The target is the PTS glucose transporter subunit IIA from Bacillota.

Target sequence: MFFRKKVNELEIFKCAQGDIVPIENVPDSVFADKLLGDGIAINPSDGEIISPIDGQVVMIQDSLHAIGIQSEDGIEILIHVGLDTVELKGEGFVKKVNINDRVNKGQPVVYFDKEMIEEKGYNTITMMIVVNDERISKLEKGDQLDKPLIKVQYK

Starting binder sequence: MIELTEKEREILKNPGISYGDAYFMAYLALKKYVKTGNEEFYENYLIALKEAEKRKKEKEEKENQ

Predicted complex (target, then binder):
């Protein structure tokens, strides 16, 4: 019996609790048109953002609304909390990790004050984007929050 | 070695907090271009920057009403 050649694959889980939204339905074209990559969104039910993968924190924006987590093989996941929330300049966000930290799937990375941010008029829909990478050969999306939401195959 | 305009160097210092997501996405695309040399990110940067300027103009018009 011959073993198949190992395919490089990354399984990407939820970054938040809530309702899954196709990225194409996010009401902001810079996300809906997949400018930095394909992904999904979640209408969050609470303010906890968790790591969707085992990896390393490679970016935390000063405004704390966006965090980048990179897999062992260099695939980067961008988590972007809300629309135009960069304008909040960190108000309503609490960092739970530091840049270069190793993180496990399910580990809290950012908390945000959902009620306060929405009272200021911001949409808290959260995008989980697989950053464009020439090595990616296939990207598949799931629809069940307790299973992988994105599977990426790469060279 | 990637050579940047003065405007692009300024964008990398100042990620456009005042101009919302389109400017932020332009900043991220430019940052990825610098890191990787992948011209697709530079094209994404130009697209996002154009959108950011459009949104800035629309916001200013709304605030003057």
């Amino acid at each position: 019996m011959f073993f198949r050649k190992k395919v490089n694959e990354l399984e990407i889980f939820k970054c938040a609790q809530g309702d899954i939204v196709p990225i194409e339905n996010v009401p902001d074209s810079v996300f809906a048109d997949k400018l930095l990559g394909d992904g999904i969104a979640i209408n969050p039910s609470d303010g906890e953002i968790i790591s969707p993968i085992d990896g390393q924190v490679v970016m935390i924006q000063d405004s704390l609304h966006a965090i980048g987590i990179q897999s062992e093989d260099g695939i980067e996941i961008l988590i972007h909390v809300g629309l135009d929330t960069v304008e909040l300049k960190g108000e309503g966000f609490v960092k739970k990790v530091n840049i270069n930290d190793r993180v496990n799937k399910g580990q809290p990375v950012v908390y945000f004050d959902k009620e306060m941010i929405e009272e200021k008029g911001y949409n808290t829909i959260t995008m989980m984007i697989v950053v464009n990478d020439e090595r990616i050969s296939k990207l598949e999306k799931g629809d069940q929050l307790d299973k992988p939401l994105i599977k990426v195959q790469y060279k | 070695m990637i050579e940047l305009t003065e405007k692009e160097r300024e964008i990398l210092k100042n990620p456009g907090i005042s101009y919302g997501d389109a400017y932020f996405m332009a900043y991220l695309a430019l940052k990825k271009y610098v890191k990787t040399g992948n011209e697709e990110f530079y094209e994404n940067y130009l697209i996002a920057l154009k959108e950011a300027e459009k949104r800035k103009k629309e916001k200013e018009e709304k605030e003057n009403q």

All structures and binding effects here are model predictions, and experiments might show something different.

## I17M and F24N

Would a binder carrying I17M and F24N outcompete the starting design, our first incumbent? No, it is predicted to lose badly.

The binder's loop residue Ile17 rests against target Val86, while Phe24, in helix 2, lies against target Gln61, His65, Ala66, His80 and Val86. The candidate has no reliable pose. Small, polar asparagine probably cannot replace the ring, although the mutations are not tested separately.

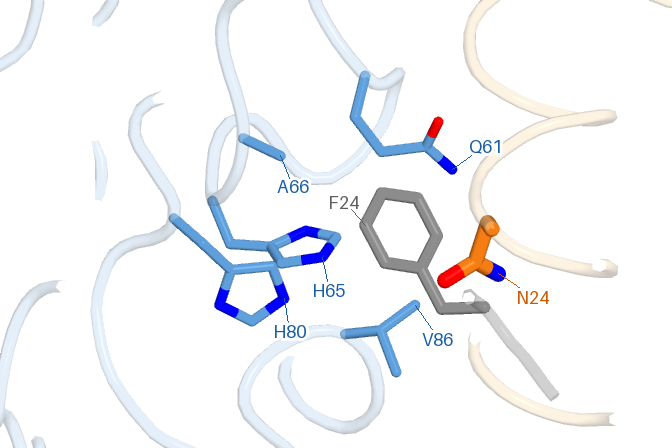
F24N beside target Gln61, His65, Ala66, His80 and Val86, with the old side chain gray, the new one orange and target residues blue. Here and below, any dashes link polar atoms that lie close in one sampled model; some don't hold up in repeat predictions, and the text doesn't count them.

## D21L and F24Y

What would you expect from D21L with F24Y? Expect much weaker binding.

Binder Asp21, in helix 2, sits near the like charges of target Asp28 and Asp84, yet hydrogen-bonds to His80 and Asp84. Leucine removes the charge but cannot hydrogen-bond through its side chain, while tyrosine adds a hydroxyl to the packed ring at 24. Either could explain why no convincing complex emerges.

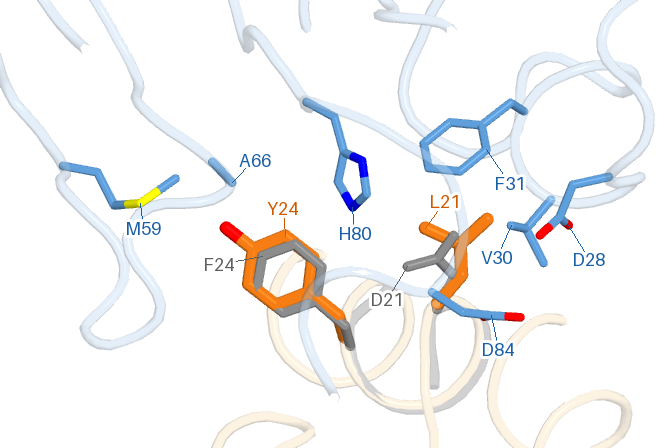
D21L and F24Y laid onto the incumbent's pose, near target Asp28, Phe31, Ala66, His80 and Asp84.

## G20K and L28W

Does the candidate with G20K and L28W bind less well than the incumbent? Yes, far less well in the prediction.

The binder's loop Gly20 grazes target Asp84, Val86 and Glu87, and its helix 2 Leu28 nestles against target Leu36 and Leu78. Both replacements are bulkier, and the pose becomes uncertain. Crowding may outweigh any attraction between lysine and the nearby acids.

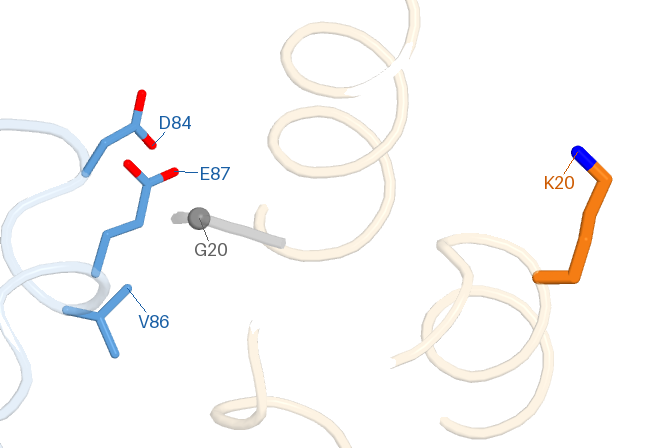
G20K laid onto the incumbent's pose, beside target Asp84, Val86 and Glu87.

## A22W

Quick check on A22W: gain, loss or wash? A large predicted loss.

Binder Ala22, in helix 2, only brushes target Val30. Tryptophan there leaves no dependable pose, which suggests that a light contact need not mean room for a large ring.

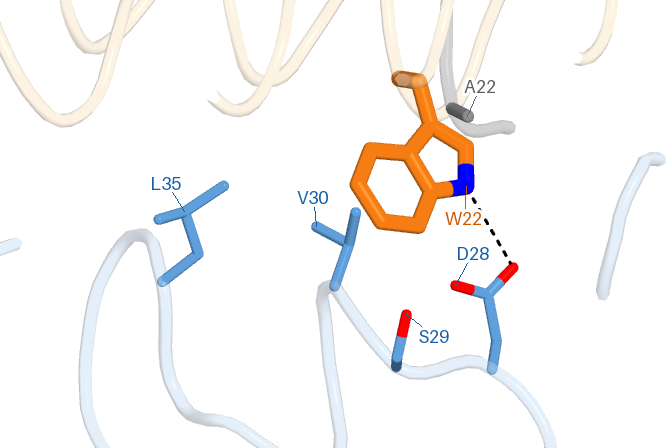
A22W near target Asp28, Ser29, Val30 and Leu35.

## I17Q and Y45F

Would I17Q with Y45F outcompete the incumbent? Yes, plausibly it would, and both mutations carry forward.

Binder Gln17 gives up isoleucine's packing on target Val86 without finding a lasting partner. Position 45, in helix 3, has no stable target contact with either ring. The contacts do not explain the gain, and neither mutation can claim it alone.

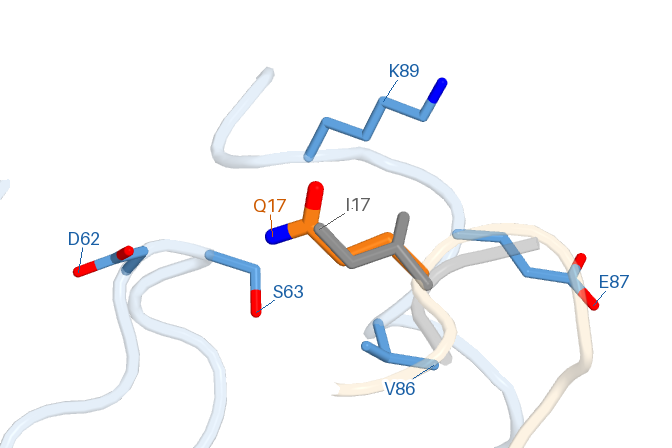
I17Q near target Asp62, Ser63, Val86, Glu87 and Lys89.

## Q17M and K32D

What should happen with Q17M and K32D? Binding is expected to weaken sharply.

Binder Gln17 has no regular partner, but Lys32, in helix 2, forms a salt bridge with target Glu76. The candidate cannot be placed reliably. Turning that attraction into repulsion is a plausible cause, though Met17 may contribute.

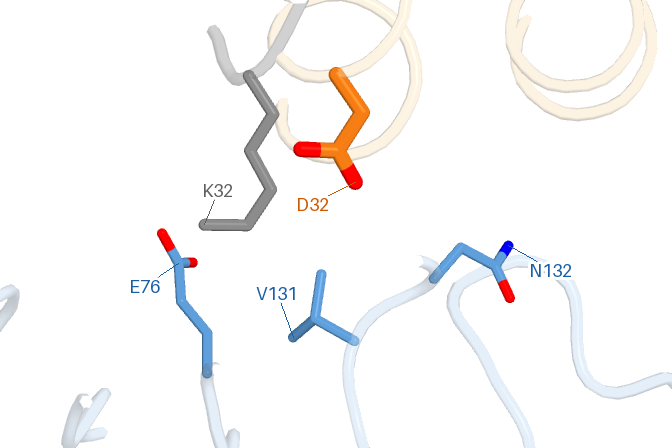
K32D near target Glu76, Val131 and Asn132.

## G20M

Does the G20M candidate bind less well than the incumbent? Yes, it is predicted to be far weaker.

The backbone of binder Gly20 now hydrogen-bonds to target Glu87. Methionine loses that bond and merely skims Asp84, Val86 and Glu87, while binder Phe24 slips off Val86. This loop position seems to need glycine's small size or backbone freedom.

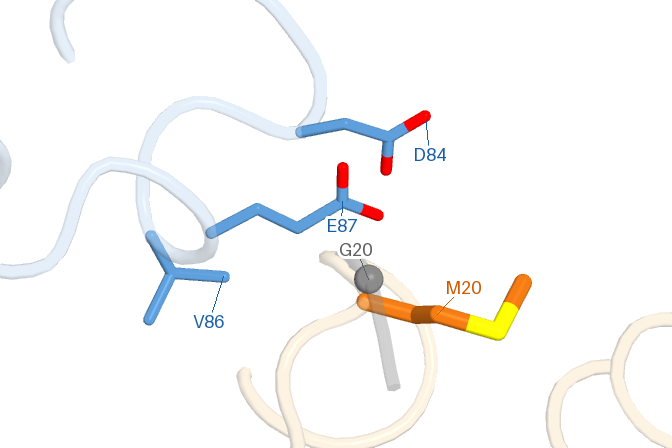
G20M beside target Asp84, Val86 and Glu87.

## Q17L and E51D

Are Q17L and E51D together a gain, a loss or a wash? A heavy loss, as modelled.

Unlike glutamine, binder Leu17 packs against target Gln61 and Val86, but binder Phe24 loses Val86. In helix 3, position 51 grazes target Ser29 and Val30 with either acid. These changes hardly account for so large a drop; added packing alone guarantees nothing.

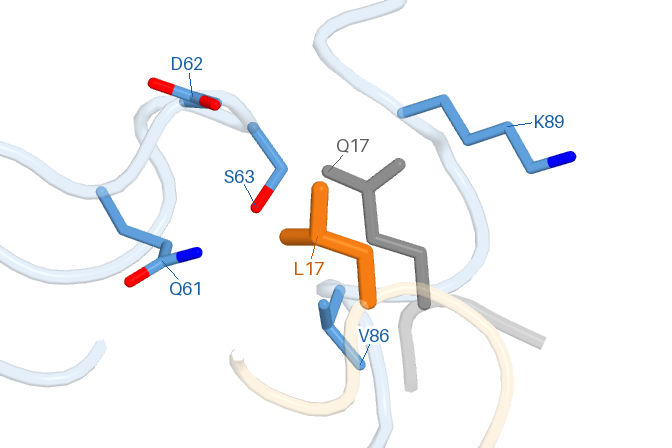
Q17L near target Gln61, Asp62, Ser63, Val86 and Lys89.

## D21E and F41L

Would D21E with F41L beat the incumbent? No, it would plausibly lose by a wide margin.

Binder Glu21 keeps aspartate's hydrogen bonds to target His80 and the Asp84 backbone, but loses packing on Leu83 and its own backbone's bond to Asp84. In helix 3, Phe41 covers target Leu36, Val131 and Asn132, whereas leucine reaches only Asn132. Both substitutions look conservative, yet each appears to loosen the fit.

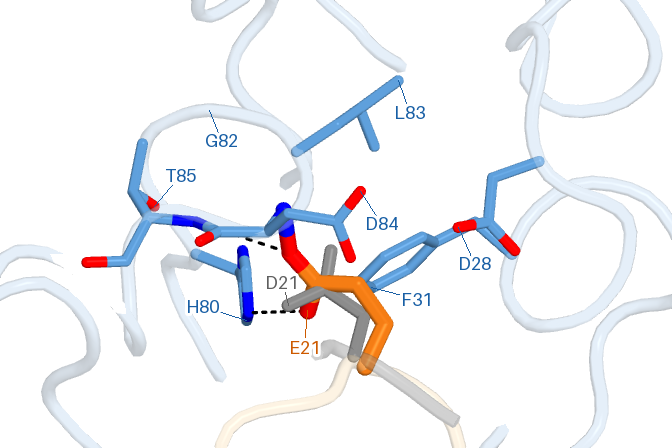
D21E among target Asp28, Phe31, His80, Leu83 and Asp84.

## A48S and R55M

What would you expect from A48S and R55M? Most likely, much weaker binding.

In binder helix 3, Ala48 lightly touches target Leu35, and Arg55 makes a salt bridge with target Asp28 and a hydrogen bond to Ser29. No trustworthy pose remains. Uncharged methionine cannot keep the bridge, a likely cost, though polar serine may also suit Leu35 poorly.

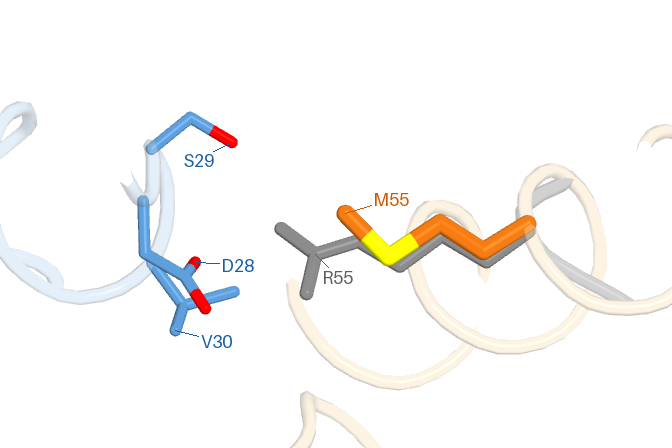
R55M laid onto the incumbent's pose, near target Asp28, Ser29 and Val30.

## D21L and E40M

Do D21L and E40M weaken binding relative to the incumbent? Yes, greatly, according to the prediction.

Binder Glu40, in helix 3, scarcely meets target Asn132, whereas Asp21 hydrogen-bonds to target His80 and Asp84. The pose is again unresolved. Leu21 has now fared badly alongside different mutations, suggesting that aspartate's bonds outweigh its acidic surroundings.

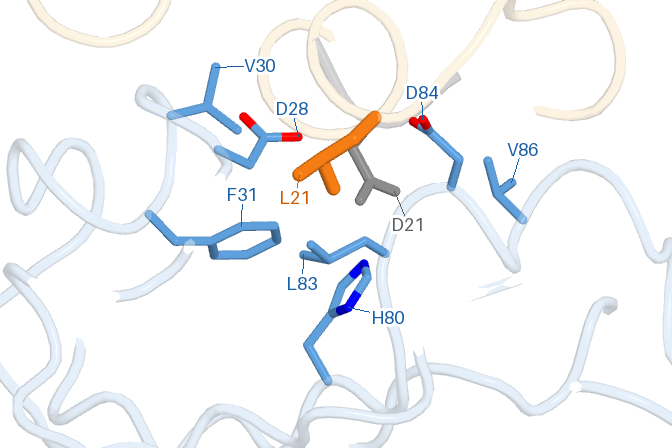
D21L laid onto the incumbent's pose, near target Asp28, Phe31, His80 and Asp84.

## F41H and E51K

Quick check on F41H with E51K: gain, loss or wash? A predicted loss.

Where glutamate made only glancing contact, binder Lys51 gains a salt bridge with target Asp33, a hydrogen bond to Ser29 and packing on Leu35. However, binder His41 keeps only target Asn132, dropping Leu36 and Val131, and binder Phe24 leaves Val86. The lost hydrophobic contacts may outweigh the additions.

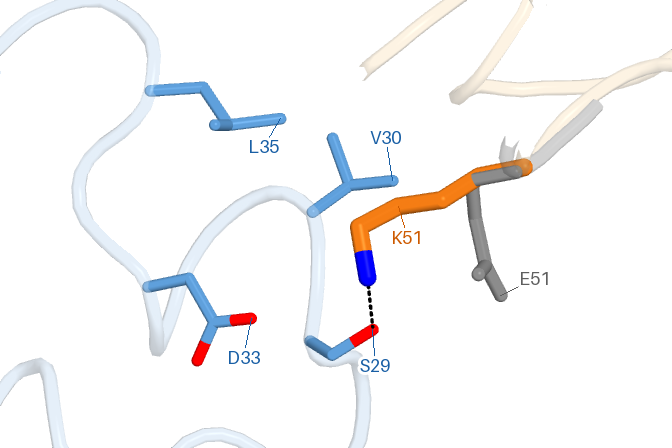
E51K near target Ser29, Val30, Asp33 and Leu35.

## N14H and N64K

Would N14H with N64K outcompete the incumbent? Yes, plausibly, so this candidate takes its place.

Neither binder position, 14 in the loop or 64 in helix 3, holds a steady target contact before or after. Binder Arg55 even loses its hydrogen bond to target Ser29, so the contacts leave this gain unexplained.

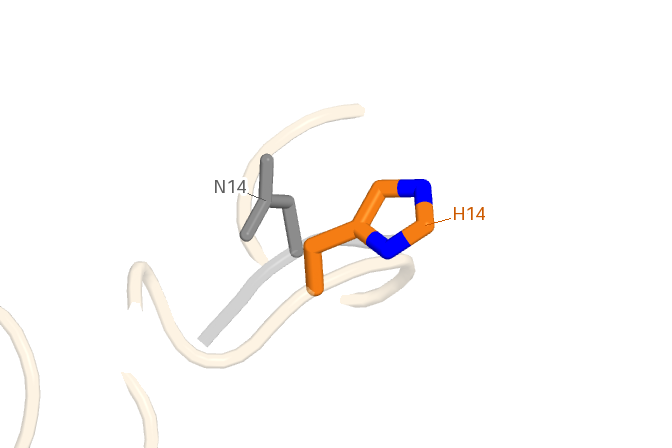
N14H, with no target residue close enough to be drawn.

## A29L

What would you expect from A29L? Expect stronger binding, probably, and the mutation joins the incumbent.

Binder Ala29, in helix 2, just reaches target Leu36, while leucine packs against both Leu35 and Leu36. Binder Met25 also gains Leu35 and Arg55 regains Ser29, although Leu28 and Phe41 relinquish their packing on Leu36. The longer hydrophobic side chain appears to cover this nonpolar patch better.

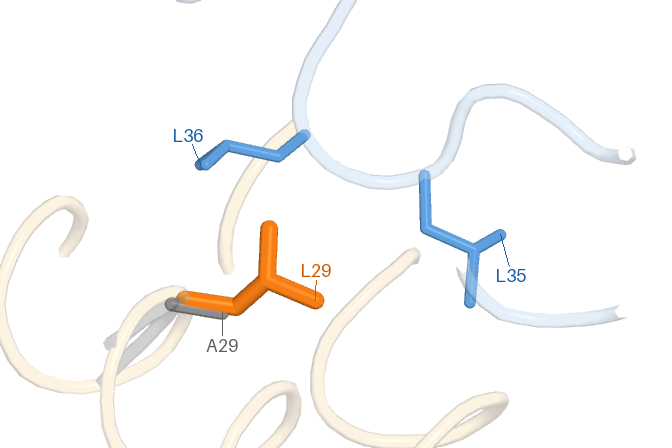
A29L beside target Leu35 and Leu36.

## P15L and N38H

Does the candidate with P15L and N38H bind less well than the incumbent? Yes, it is predicted to.

Both are binder loop positions. Leu15 loses proline's contact with target Gln61, and His38 stays against target Glu134 without asparagine's hydrogen bond. Binder Gln17, which by now packs on target Val86 and makes a backbone bond with Glu87, loses both. New links from binder Lys13 to target Asp62 and binder Glu40 to target Asn132 apparently do not compensate.

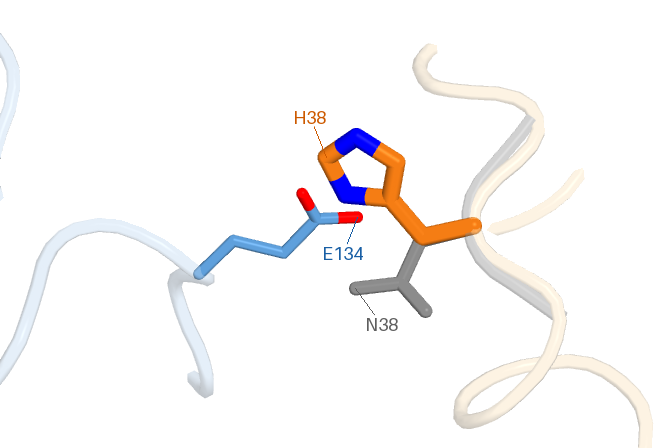
N38H beside target Glu134.

## Y19M

Is Y19M a gain, a loss or a wash? A predicted wash, so the incumbent stays.

The binder's loop Tyr19 only grazes target Glu87, and methionine has no lasting contact, suggesting a peripheral position. Binder Gln17, Phe24 and Arg55 lose target Lys89, Val86 and Ser29, respectively. Losing the Phe24 contact with Val86 therefore seems insufficient by itself to explain the earlier drops.

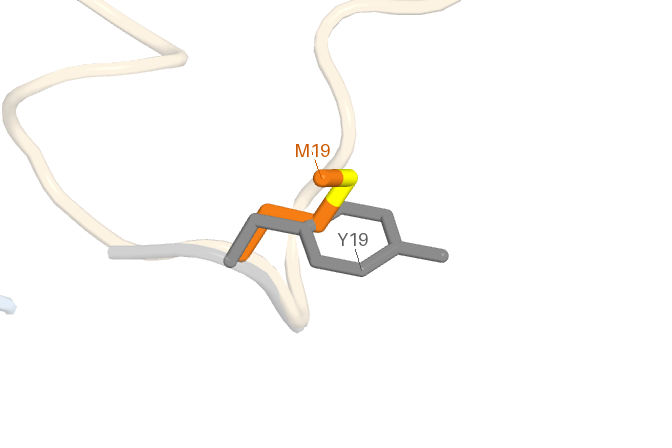
Y19M, with no target residue near enough to be shown.

## L28K and F41Y

Would L28K with F41Y outcompete the incumbent? No, it is expected to fall far behind.

Binder Leu28 now lightly touches target Leu36, Met59 and Leu78; lysine packs on Leu36 and forms a salt bridge with Glu76. Binder Tyr41 trades phenylalanine's packing on target Val131 and Asn132 for a hydrogen bond to the Asn132 backbone. Binder Phe24 and Met25 also lose target Val86 and Leu35, respectively. Polar bonds may be poor compensation in these largely nonpolar surroundings.

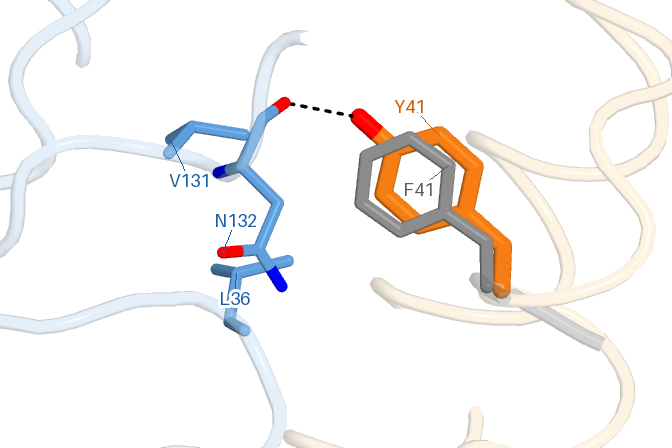
F41Y near target Leu36, Val131 and Asn132.

## G20W and F24Q

What should G20W and F24Q do together? Expect binding to be far weaker.

Binder Trp20, like glycine, only skims target Asp84, Val86 and Glu87. Binder Gln24 hydrogen-bonds to target Gln61 and keeps Val86, but abandons His65, Ala66 and His80. Binder Gln17 loses its target contacts, while Tyr19 picks up target Lys89. Both the added bulk and the missing ring are plausible causes.

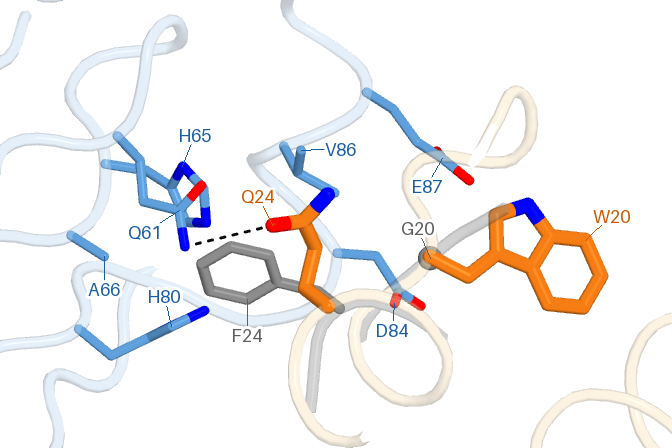
F24Q and G20W near target Gln61, His65, Ala66, His80, Asp84, Val86 and Glu87.

## Y19H and F24W

Does the candidate with Y19H and F24W bind less well than the incumbent? No, about as well in the prediction, and the incumbent remains.

Binder Trp24 keeps all of phenylalanine's partners, adding target Leu78 and a hydrogen bond to Gln61, while His19 drops tyrosine's faint touch on target Glu87. Binder Leu28 regains packing on target Leu36, but Gln17 loses its bond to Glu87 and Met25 loses Leu35. A larger ring seems tolerated at 24, with no net benefit in this pairing.

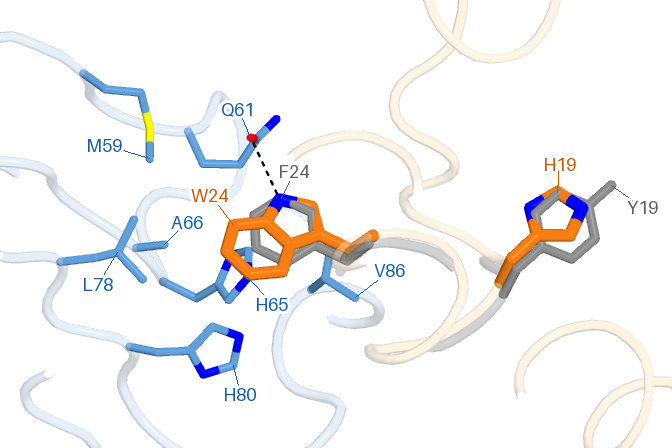
F24W and Y19H, with target Met59, Gln61, His65, Ala66, Leu78, His80 and Val86.

## The resulting design

The best design carries N14H, I17Q, A29L, Y45F and N64K. It has a confidently modelled interface and is predicted to bind far better than the start.

Final sequence: MIELTEKEREILKHPGQSYGDAYFMAYLLLKKYVKTGNEEFYENFLIALKEAEKRKKEKEEKEKQ

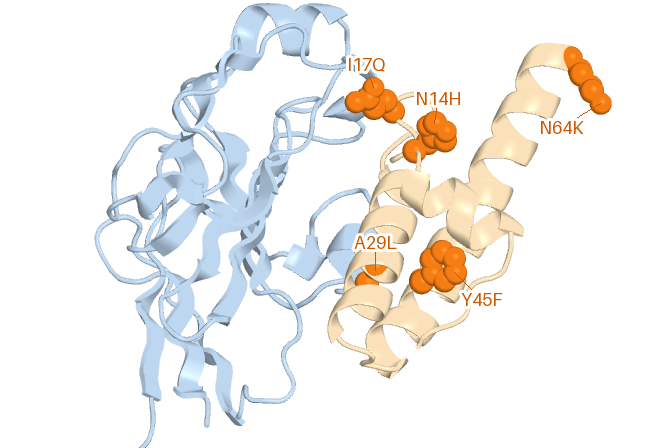
The whole final complex, with the target pale blue, the binder pale orange and side chains that differ from the start as orange spheres.

The predictions favor a hydrophobic center. Binder position 24 suits phenylalanine or tryptophan against target His65, Ala66, His80 and Val86. Binder Met25, Leu29 and Ile47 cover the patch around target Leu35 and Leu36, and Leu29 is the only gain traced to a single mutation. Binder Phe41 lies on target Val131 and Asn132.

Around this center, they favor keeping binder Asp21 for target His80 and Asp84, Lys32 for Glu76, Arg55 for Asp28 and Asn38 for Glu134. The best design also uses binder Pro15 and Gln17 along target Gln61, Val86 and Glu87, while position 19 appears flexible in its requirements. Most of these preferences are inferred from paired mutations.

The predictions argue against bulk at binder positions 20 and 22, smaller polar residues at 24, replacing Phe41, removing the positive charges at 32 and 55, and trading hydrophobic packing for extra polar bonds.